Nanobody variants against a helical site on a Varibaculum metallo-endopeptidase

A largely helical protein surface that mixes aromatic and aliphatic side chains with charged ones poses a problem of balance. A binder has to fit the nonpolar groups closely enough to displace water, while leaving the polar groups either solvated or paired. The site examined here was of this kind, and belonged to an ImmA/IrrE family metallo-endopeptidase from Varibaculum.

The target sequence, which may represent one domain of the protein, was: MSDLQGKTPEEVWEMLGDRIKIDFSSQIEEYLHIDVVQIGLEGNGTCLILDYRPVIVVPRTDNWFRQVFAIAHEIGHIANDTTIKRDDEISEQERGANRFAADLLMPKVQVERLVEDKAEPARFAKFLWDWGVSVAALVNRLNKFDLPTPDFLFEDEKTIVTQKFLGKHLKEIGLTWSDVQRRASLSGAQRFPAHLLAKLYEQVNSGKAPAQTYEWALGVQNTATTAEESARETPEMLSADEVLELLEQ

The starting nanobody (VHH) was: EVQLVESGGGLVQPGGSLRLSCAASGFTFRSYNMAWYRQAPGKGRELVAGILPFGRTKYADSVKGRFTISRDNAKNTLYLQMNSLRPEDTAVYYCAATLSGRGGPEGFQHWGQGTLVTVSS

Predicted starting complex, target first:
């Protein structure tokens, strides 16, 4: 039974400690007791249960704001009890999870405060950074509330690229490009929680997968060995889906 | 509490040998990526050798063929056998542990206090 079932976005916000941290996956694990796995995936993300814990699986990406939203979307499914999709309700369930994510990451009160005074680009840049959301997501949120969408959020009649906008205002909000690169590196990293890595270690150690599978889970890049080892009977690397299936055993 | 405690450092003449040990506690040693780093006076930390949980190793070019990293998962201990020591090997040697494949010292979560190795006539 998940502690999140039936919780509102406001209640989840309080459980998270009233902020969005740059290592959002670790925050989710620590405060919500939900594991977050970041791996190469096609698609958006999913949730499953391993060892009595909910596990959110999301694509790794340098665009942390996409991953933050994907994680919040899956939290919405857990809170709404819609992690098992019904064919005739999929659109409503996805809209509900999206609404939950938007309410969690862009609460109406916080968005209204953002536009209370003169629309200063640096205040918007700080909001995007602090809440881990994209320019496009914020514009959609402002439109939903019939609030102003300042011209500086647009370039060539499209929303400006989020990291470009942040880059223009880093000094004003007390950040450097190193801070941006660090956040992108956290969301772009291969990531397994420690106890899932321990479980995967035991499966590999018992012969159910080759050592290269564990090295992949750690995020070690070059798993190729010598040409001699490659020419010999090298066990086939498991796919991301096969690793998740192995962890379910 | 996670602890990494290095031992085996000391003064040795060029051409000599030392064996460093690192006793680990407070985490599941066998599942961690382990490494030795060193820091000479006035320099940054540099990788000496690394060893993955299932035994794959790598070495800095400057020590390849002279140093051997190994681990004993039953004893929660990491080793560095250093042979044919040279004055340029003089440094503080650190044991480090991580569950990340990210390179460089920024990718390591846990560090020991270090043990001094001095190679001098």
């Amino acid at each position: 039974m998940s502690d999140l079932q039936g919780k509102t976005p406001e209640e989840v916000w309080e459980m998270l400690g009233d902020r969005i941290k740059i290592d959002f996956s670790s925050q989710i694990e620590e405060y919500l007791h939900i594991d977050v796995v970041q791996i190469g995936l096609e698609g958006n993300g999913t949730c499953l249960i391993l060892d009595y814990r909910p596990v959110i699986v999301v694509p790794r990406t340098d665009n942390w704001f996409r991953q933050v939203f994907a994680i919040a979307h899956e939290i919405g499914h857990i809170a709404n009890d819609t992690t098992i999709k019904r064919d005739d309700e999929i659109s409503e369930q996805e809209r509900g999870a999206n609404r939950f994510a938007a309410d969690l990451l862009m609460p109406k009160v916080q968005v209204e405060r953002l536009v209370e005074d003169k629309a200063e680009p640096a205040r918007f840049a700080k909001f995007l950074w602090d809440w881990g959301v994209s320019v496009a997501a914020l514009v959609n949120r402002l439109n939903k509330f019939d609030l102003p969408t300042p011209d500086f959020l647009f370039e060539d009649e499209k929303t400006i690229v989020t990291q470009k906008f942040l880059g223009k205002h880093l000094k004003e909000i007390g950040l450097t490009w190193s801070d941006v690169q660090r956040r992108a590196s956290l969301s772009g990293a291969q990531r397994f929680p420690a106890h899932l890595l321990a479980k995967l270690y035991e499966q590999v150690n018992s012969g159910k997968a080759p050592a290269q599978t564990y090295e992949w889970a750690l995020g070690v890049q070059n798993t190729a060995t010598t040409a001699e080892e490659s020419a010999r009977e090298t066990p086939e690397m498991l796919s991301a889906d096969e690793v998740l299936e192995l962890l379910e055993q | 509490e996670v602890q990494l405690v290095e031992s085996g450092g000391g003064l040795v003449q060029p051409g000599g040998s030392l064996r460093l040990s690192c006793a680990a506690s407070g985490f599941t040693f066998r599942s961690y990526n382990m490494a030795w780093y060193r820091q000479a006076p006035g320099k940054g930390r540099e990788l000496v050798a690394g060893i993955l949980p299932f035994g794959r190793t790598k070495y800095a070019d400057s020590v390849k063929g002279r140093f051997t990293i190994s681990r004993d998962n039953a004893k929660n201990t990491l080793y560095l056998q250093m042979n044919s020591l040279r004055p340029e090997d003089t440094a503080v040697y650190y044991c480090a542990a991580t569950l990340s494949g990210r390179g460089g010292p920024e990718g390591f979560q846990h560090w020991g206090q270090g043990t001094l190795v001095t190679v001098s006539s």

All structures and changes in binding came from computation, and none was measured in the laboratory. Residues were numbered sequentially along each chain, without an antibody numbering scheme. Each round made one mutation in the running best nanobody and was judged against it.

In round 1, G101I in CDR3 made predicted binding much weaker. The backbone of G101 had formed a hydrogen bond with the backbone of target L218, whereas the isoleucine variant could not be placed on the target with confidence. Pairing two backbones requires a close approach, which a β-branched side chain may have obstructed, either through bulk or by restricting the loop's shape. The starting design remained the running best.

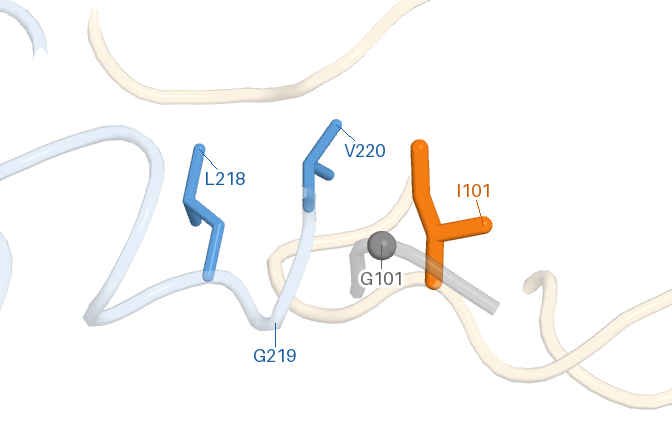
G101I beside target L218, G219 and V220, with the old side chain in gray, the new one in orange and target residues in blue. In every panel, a dashed line is a polar contact in that particular model; the description keeps to bonds found in a majority of the models.

Round 2 introduced G107D, also in CDR3, and computed binding went up. Neither glycine nor aspartate kept a steady contact with the target, so direct contacts did not explain the gain. The nanobody did shift on the target, and an indirect effect on loop conformation was one possibility. D107 was carried forward.

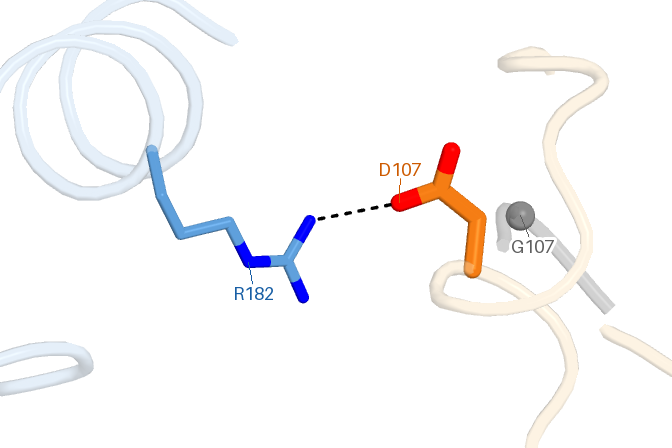
G107D, shown with target R182.

The CDR1 mutation S31I, in round 3, was computed to be favorable. Serine had rested against target Y201 and made a backbone hydrogen bond to target Y214. Isoleucine kept both interactions and also reached target A194 and A198. Alanines leave shallow nonpolar spaces on a helix, and covering these probably outweighed the loss of contact between binder F54 and target N205. This variant became the running best.

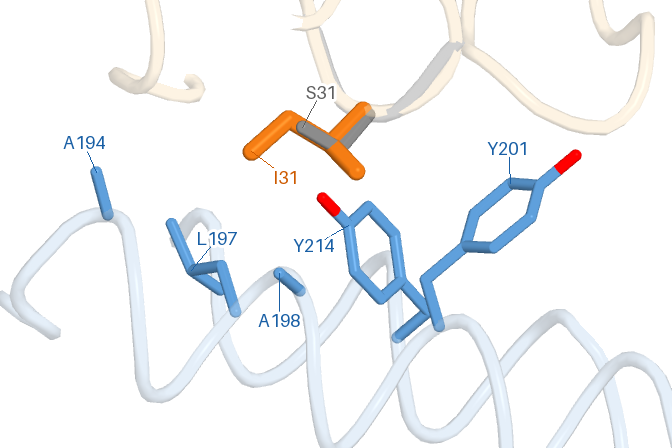
S31I, shown with target A194, L197, A198, Y201 and Y214.

With P53E in CDR2, in round 4, computed binding went down sharply. Proline had sat against target Y201, Y214 and L218, and with glutamate no reliable bound arrangement emerged. Burying a carboxylate among these largely nonpolar side chains would be costly, and the loop may also have needed the backbone constraint of proline. P53 was retained.

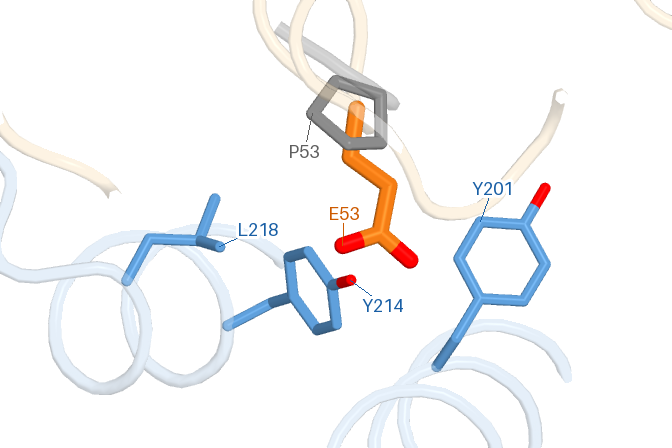
The P53E variant laid onto the earlier design's pose, with target Y201, Y214 and L218.

Round 5 tested E106Q in CDR3, and predicted binding was essentially unchanged. Glutamate had only grazed target R182. The glutamine variant formed a backbone hydrogen bond to that residue, while binder P53 lost its contact with target L218. The two changes may have offset each other, or both may have been minor. The mutation was not kept.

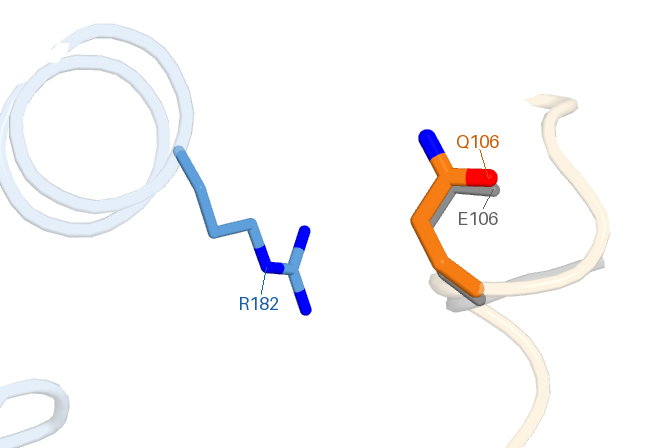
E106Q, shown with target R182.

R102S, in round 6, left computed binding about level. This CDR3 arginine had donated a hydrogen bond to the backbone of target S185, and the much shorter serine made no lasting contact. The bond apparently contributed little, as is common when a flexible side chain competes with water for its partner. The running best kept R102.

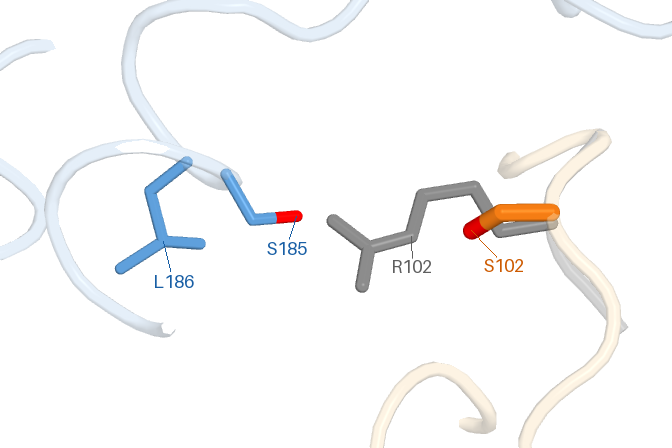
R102S, shown with target S185 and L186.

In round 7, P53W was computed to be strongly unfavorable. The contacts of proline with target Y201, Y214 and L218 gave way to a complex too uncertain to interpret. Tryptophan is uncharged and largely nonpolar, so charge could not be the whole explanation for losses at this position. A need for the compact shape or rigid backbone of proline fitted both substitutions, and proline stayed.

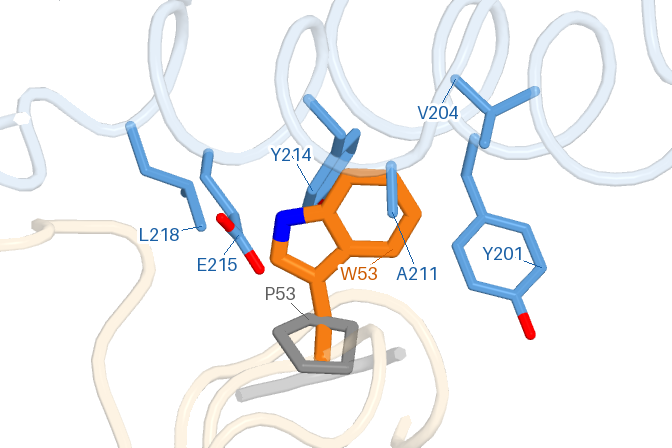
The P53W variant laid onto the earlier design's pose, with target Y201, V204, A211, Y214, E215 and L218.

Round 8 made the CDR3 mutation L99F, and predicted binding was far weaker. Leucine in the running best touched target A194 and L197, as did phenylalanine, and binder I31 even gained a contact with target L197. The contacts therefore did not account for the loss. The larger, flat ring may have fitted poorly in a space suited to leucine. L99 was retained.

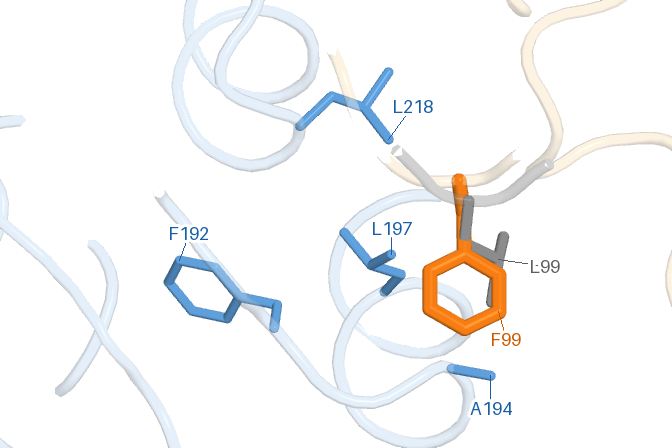
L99F, shown with target F192, A194, L197 and L218.

After N33I in CDR1, in round 9, predicted binding was stronger. Asparagine had made only glancing contact with target L218. Isoleucine settled against it, and binder L99 regained a contact with the same leucine that had been present in the starting design. Replacing a polar amide with a hydrocarbon side chain probably completed a small hydrophobic cluster around target L218. I33 joined I31 and D107 in the running best.

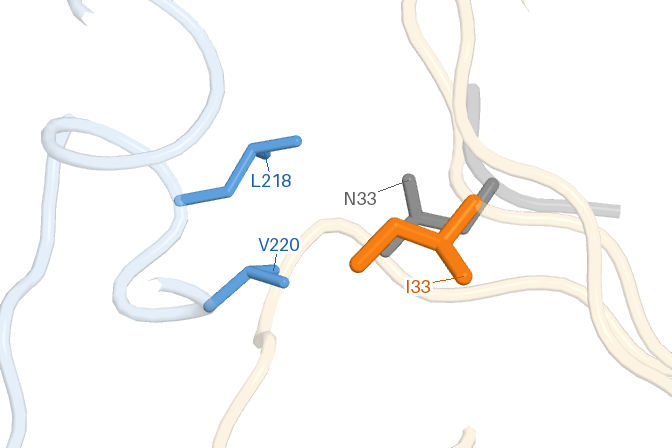
N33I, shown with target L218 and V220.

Round 10 tested P53F, and computed binding went down steeply. Phenylalanine still met target Y214 and L218 but no longer reached Y201, and the nanobody moved on the target. Binder F54 lost contact with target Y214, and binder R102 with target A189. As with glutamate and tryptophan, a larger residue lacking the proline constraint seemed to disturb the seating of CDR2. The running best was unchanged.

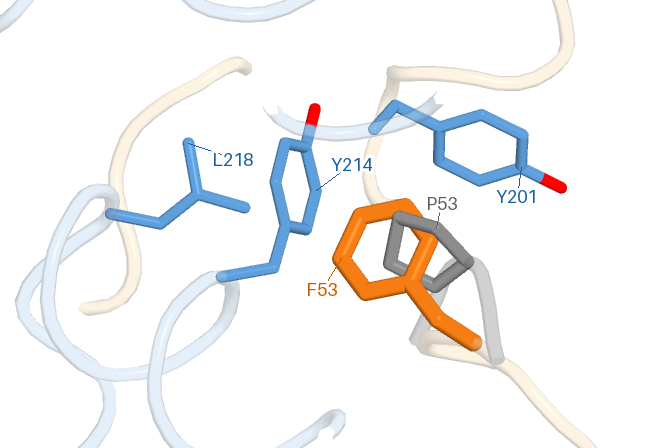
P53F, shown with target Y201, Y214 and L218.

T57E in CDR2, in round 11, was computed to be roughly neutral. Neither threonine nor glutamate engaged the target consistently, so the added charge probably remained in solvent. The mutation was not carried forward.

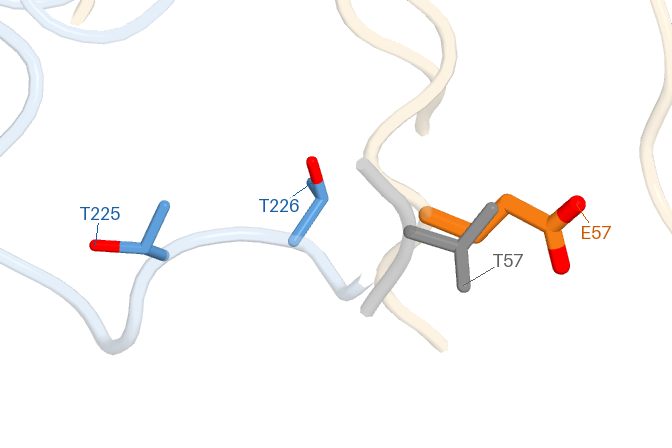
T57E, shown with target T225 and T226.

In round 12, the CDR1 charge reversal R30E made little difference to predicted binding. Arginine had lain against target Y201 and formed a salt bridge with target E202. Glutamate kept the tyrosine contact and lost the bridge. This suggested that the ion pair was worth little, perhaps because water screened the charges. R30 stayed in place.

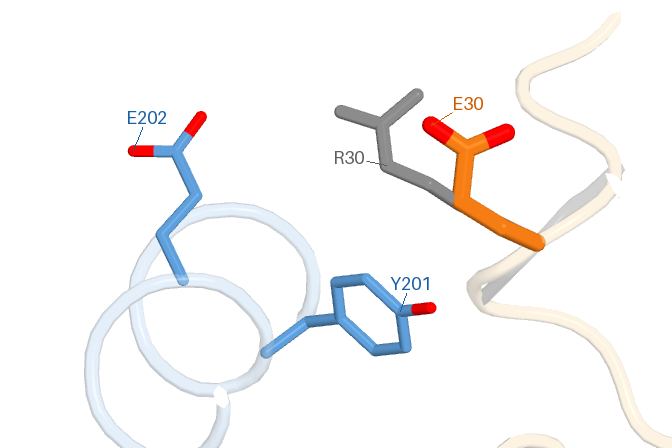
R30E, shown with target Y201 and E202.

R30I followed in round 13, and computed binding again held about steady. Isoleucine also preserved the contact with target Y201 while giving up the bridge to E202. A hydrophobic side chain thus brought no evident advantage here, in contrast to neighboring position 31, and it was not adopted.

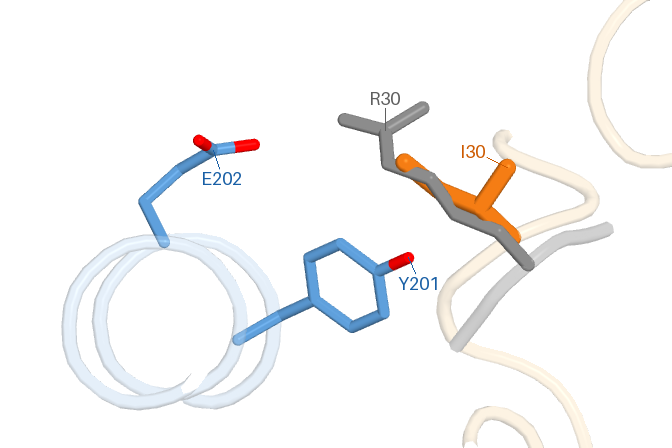
R30I, shown with target Y201 and E202.

Round 14 introduced I31R, which was computed to be unfavorable. Arginine maintained the contacts with target A198 and Y201 and the backbone hydrogen bond to Y214, but lost A194. Elsewhere, binder P53 came away from target Y201, and binder R56 no longer lay closely against target E215. A long, charged side chain probably covered the alanine patch less well than isoleucine and unsettled the adjacent loop. I31 was retained.

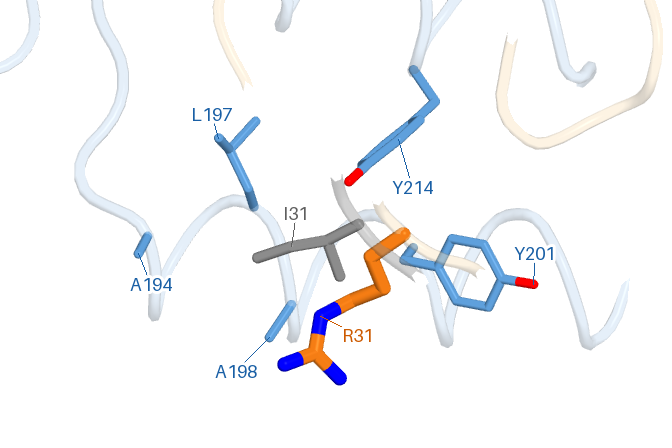
I31R, shown with target A194, L197, A198, Y201 and Y214.

With R30K, in round 15, predicted binding was about the same. Lysine reproduced both the contact with target Y201 and the salt bridge to target E202. Positive, negative and nonpolar residues had all performed alike at this position, which pointed to a tolerant spot. The running best kept arginine.

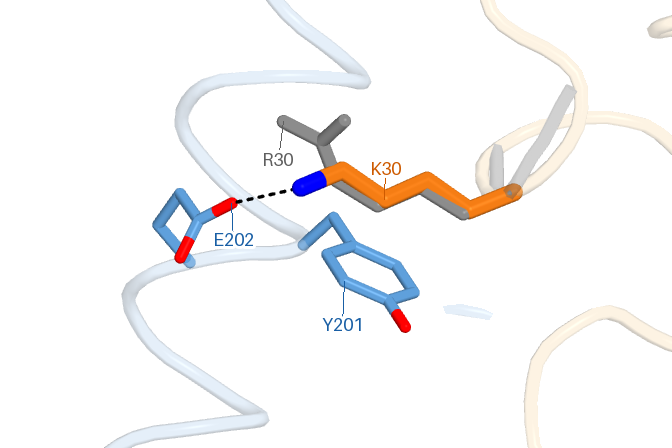
R30K, shown with target Y201 and E202.

In round 16, K58R in CDR2 had no appreciable effect on computed binding. The exchange conserved the positive charge, and neither side chain made a persistent contact with the target. K58 was left as it was.

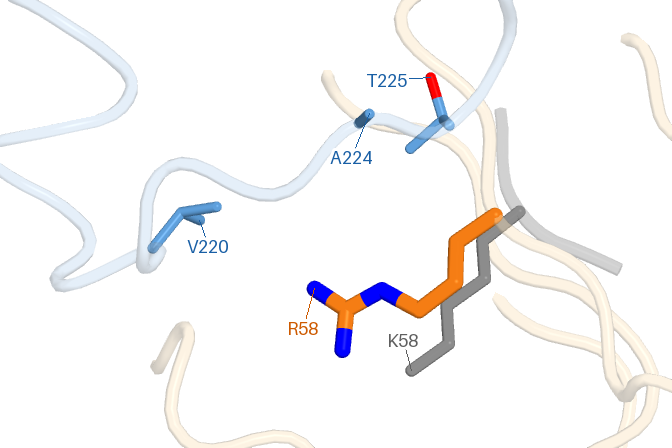
K58R, shown with target V220, A224 and T225.

The best design overall was the variant from round 9, which carried S31I, N33I and G107D. Its predicted binding was much stronger than that of the starting design, and its interface was modeled with confidence.

Its sequence was: EVQLVESGGGLVQPGGSLRLSCAASGFTFRIYIMAWYRQAPGKGRELVAGILPFGRTKYADSVKGRFTISRDNAKNTLYLQMNSLRPEDTAVYYCAATLSGRGGPEDFQHWGQGTLVTVSS

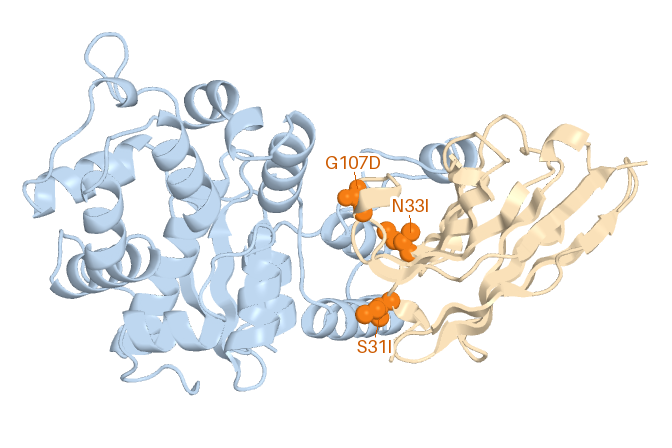
The whole final complex, with the target in pale blue, the binder in pale orange and the side chains that differ from the start as orange spheres.

Taken together, the predictions favored a binder that covered the nonpolar face formed by target A194, L197, A198, Y201, Y214 and L218 with closely fitting aliphatic side chains. Isoleucine was preferred at binder position 31, over the alanines and Y201, and at position 33, against L218. Position 53 called for proline, position 99 for leucine, and position 101 for glycine, whose backbone paired with that of target L218. Aspartate was favored over glycine at position 107, for reasons the contacts did not reveal. In the final model, binder F54 also lay among target Y201, V204, N205, A211 and Y214, binder L52 touched target E215 and V220, and binder R56 formed a salt bridge with target E215, although these binder positions were never varied.

The predictions disfavored charged residues at binder positions 31 and 53, aromatic rings at 53 and 99, and a branched side chain at 101. They were largely indifferent to the mutations tried at 30, 57, 58, 102 and 106, even where a salt bridge or hydrogen bond was lost or a hydrogen bond gained. Added hydrophobic bulk was computed to help only where the target appeared to offer both a nonpolar partner and room to receive it.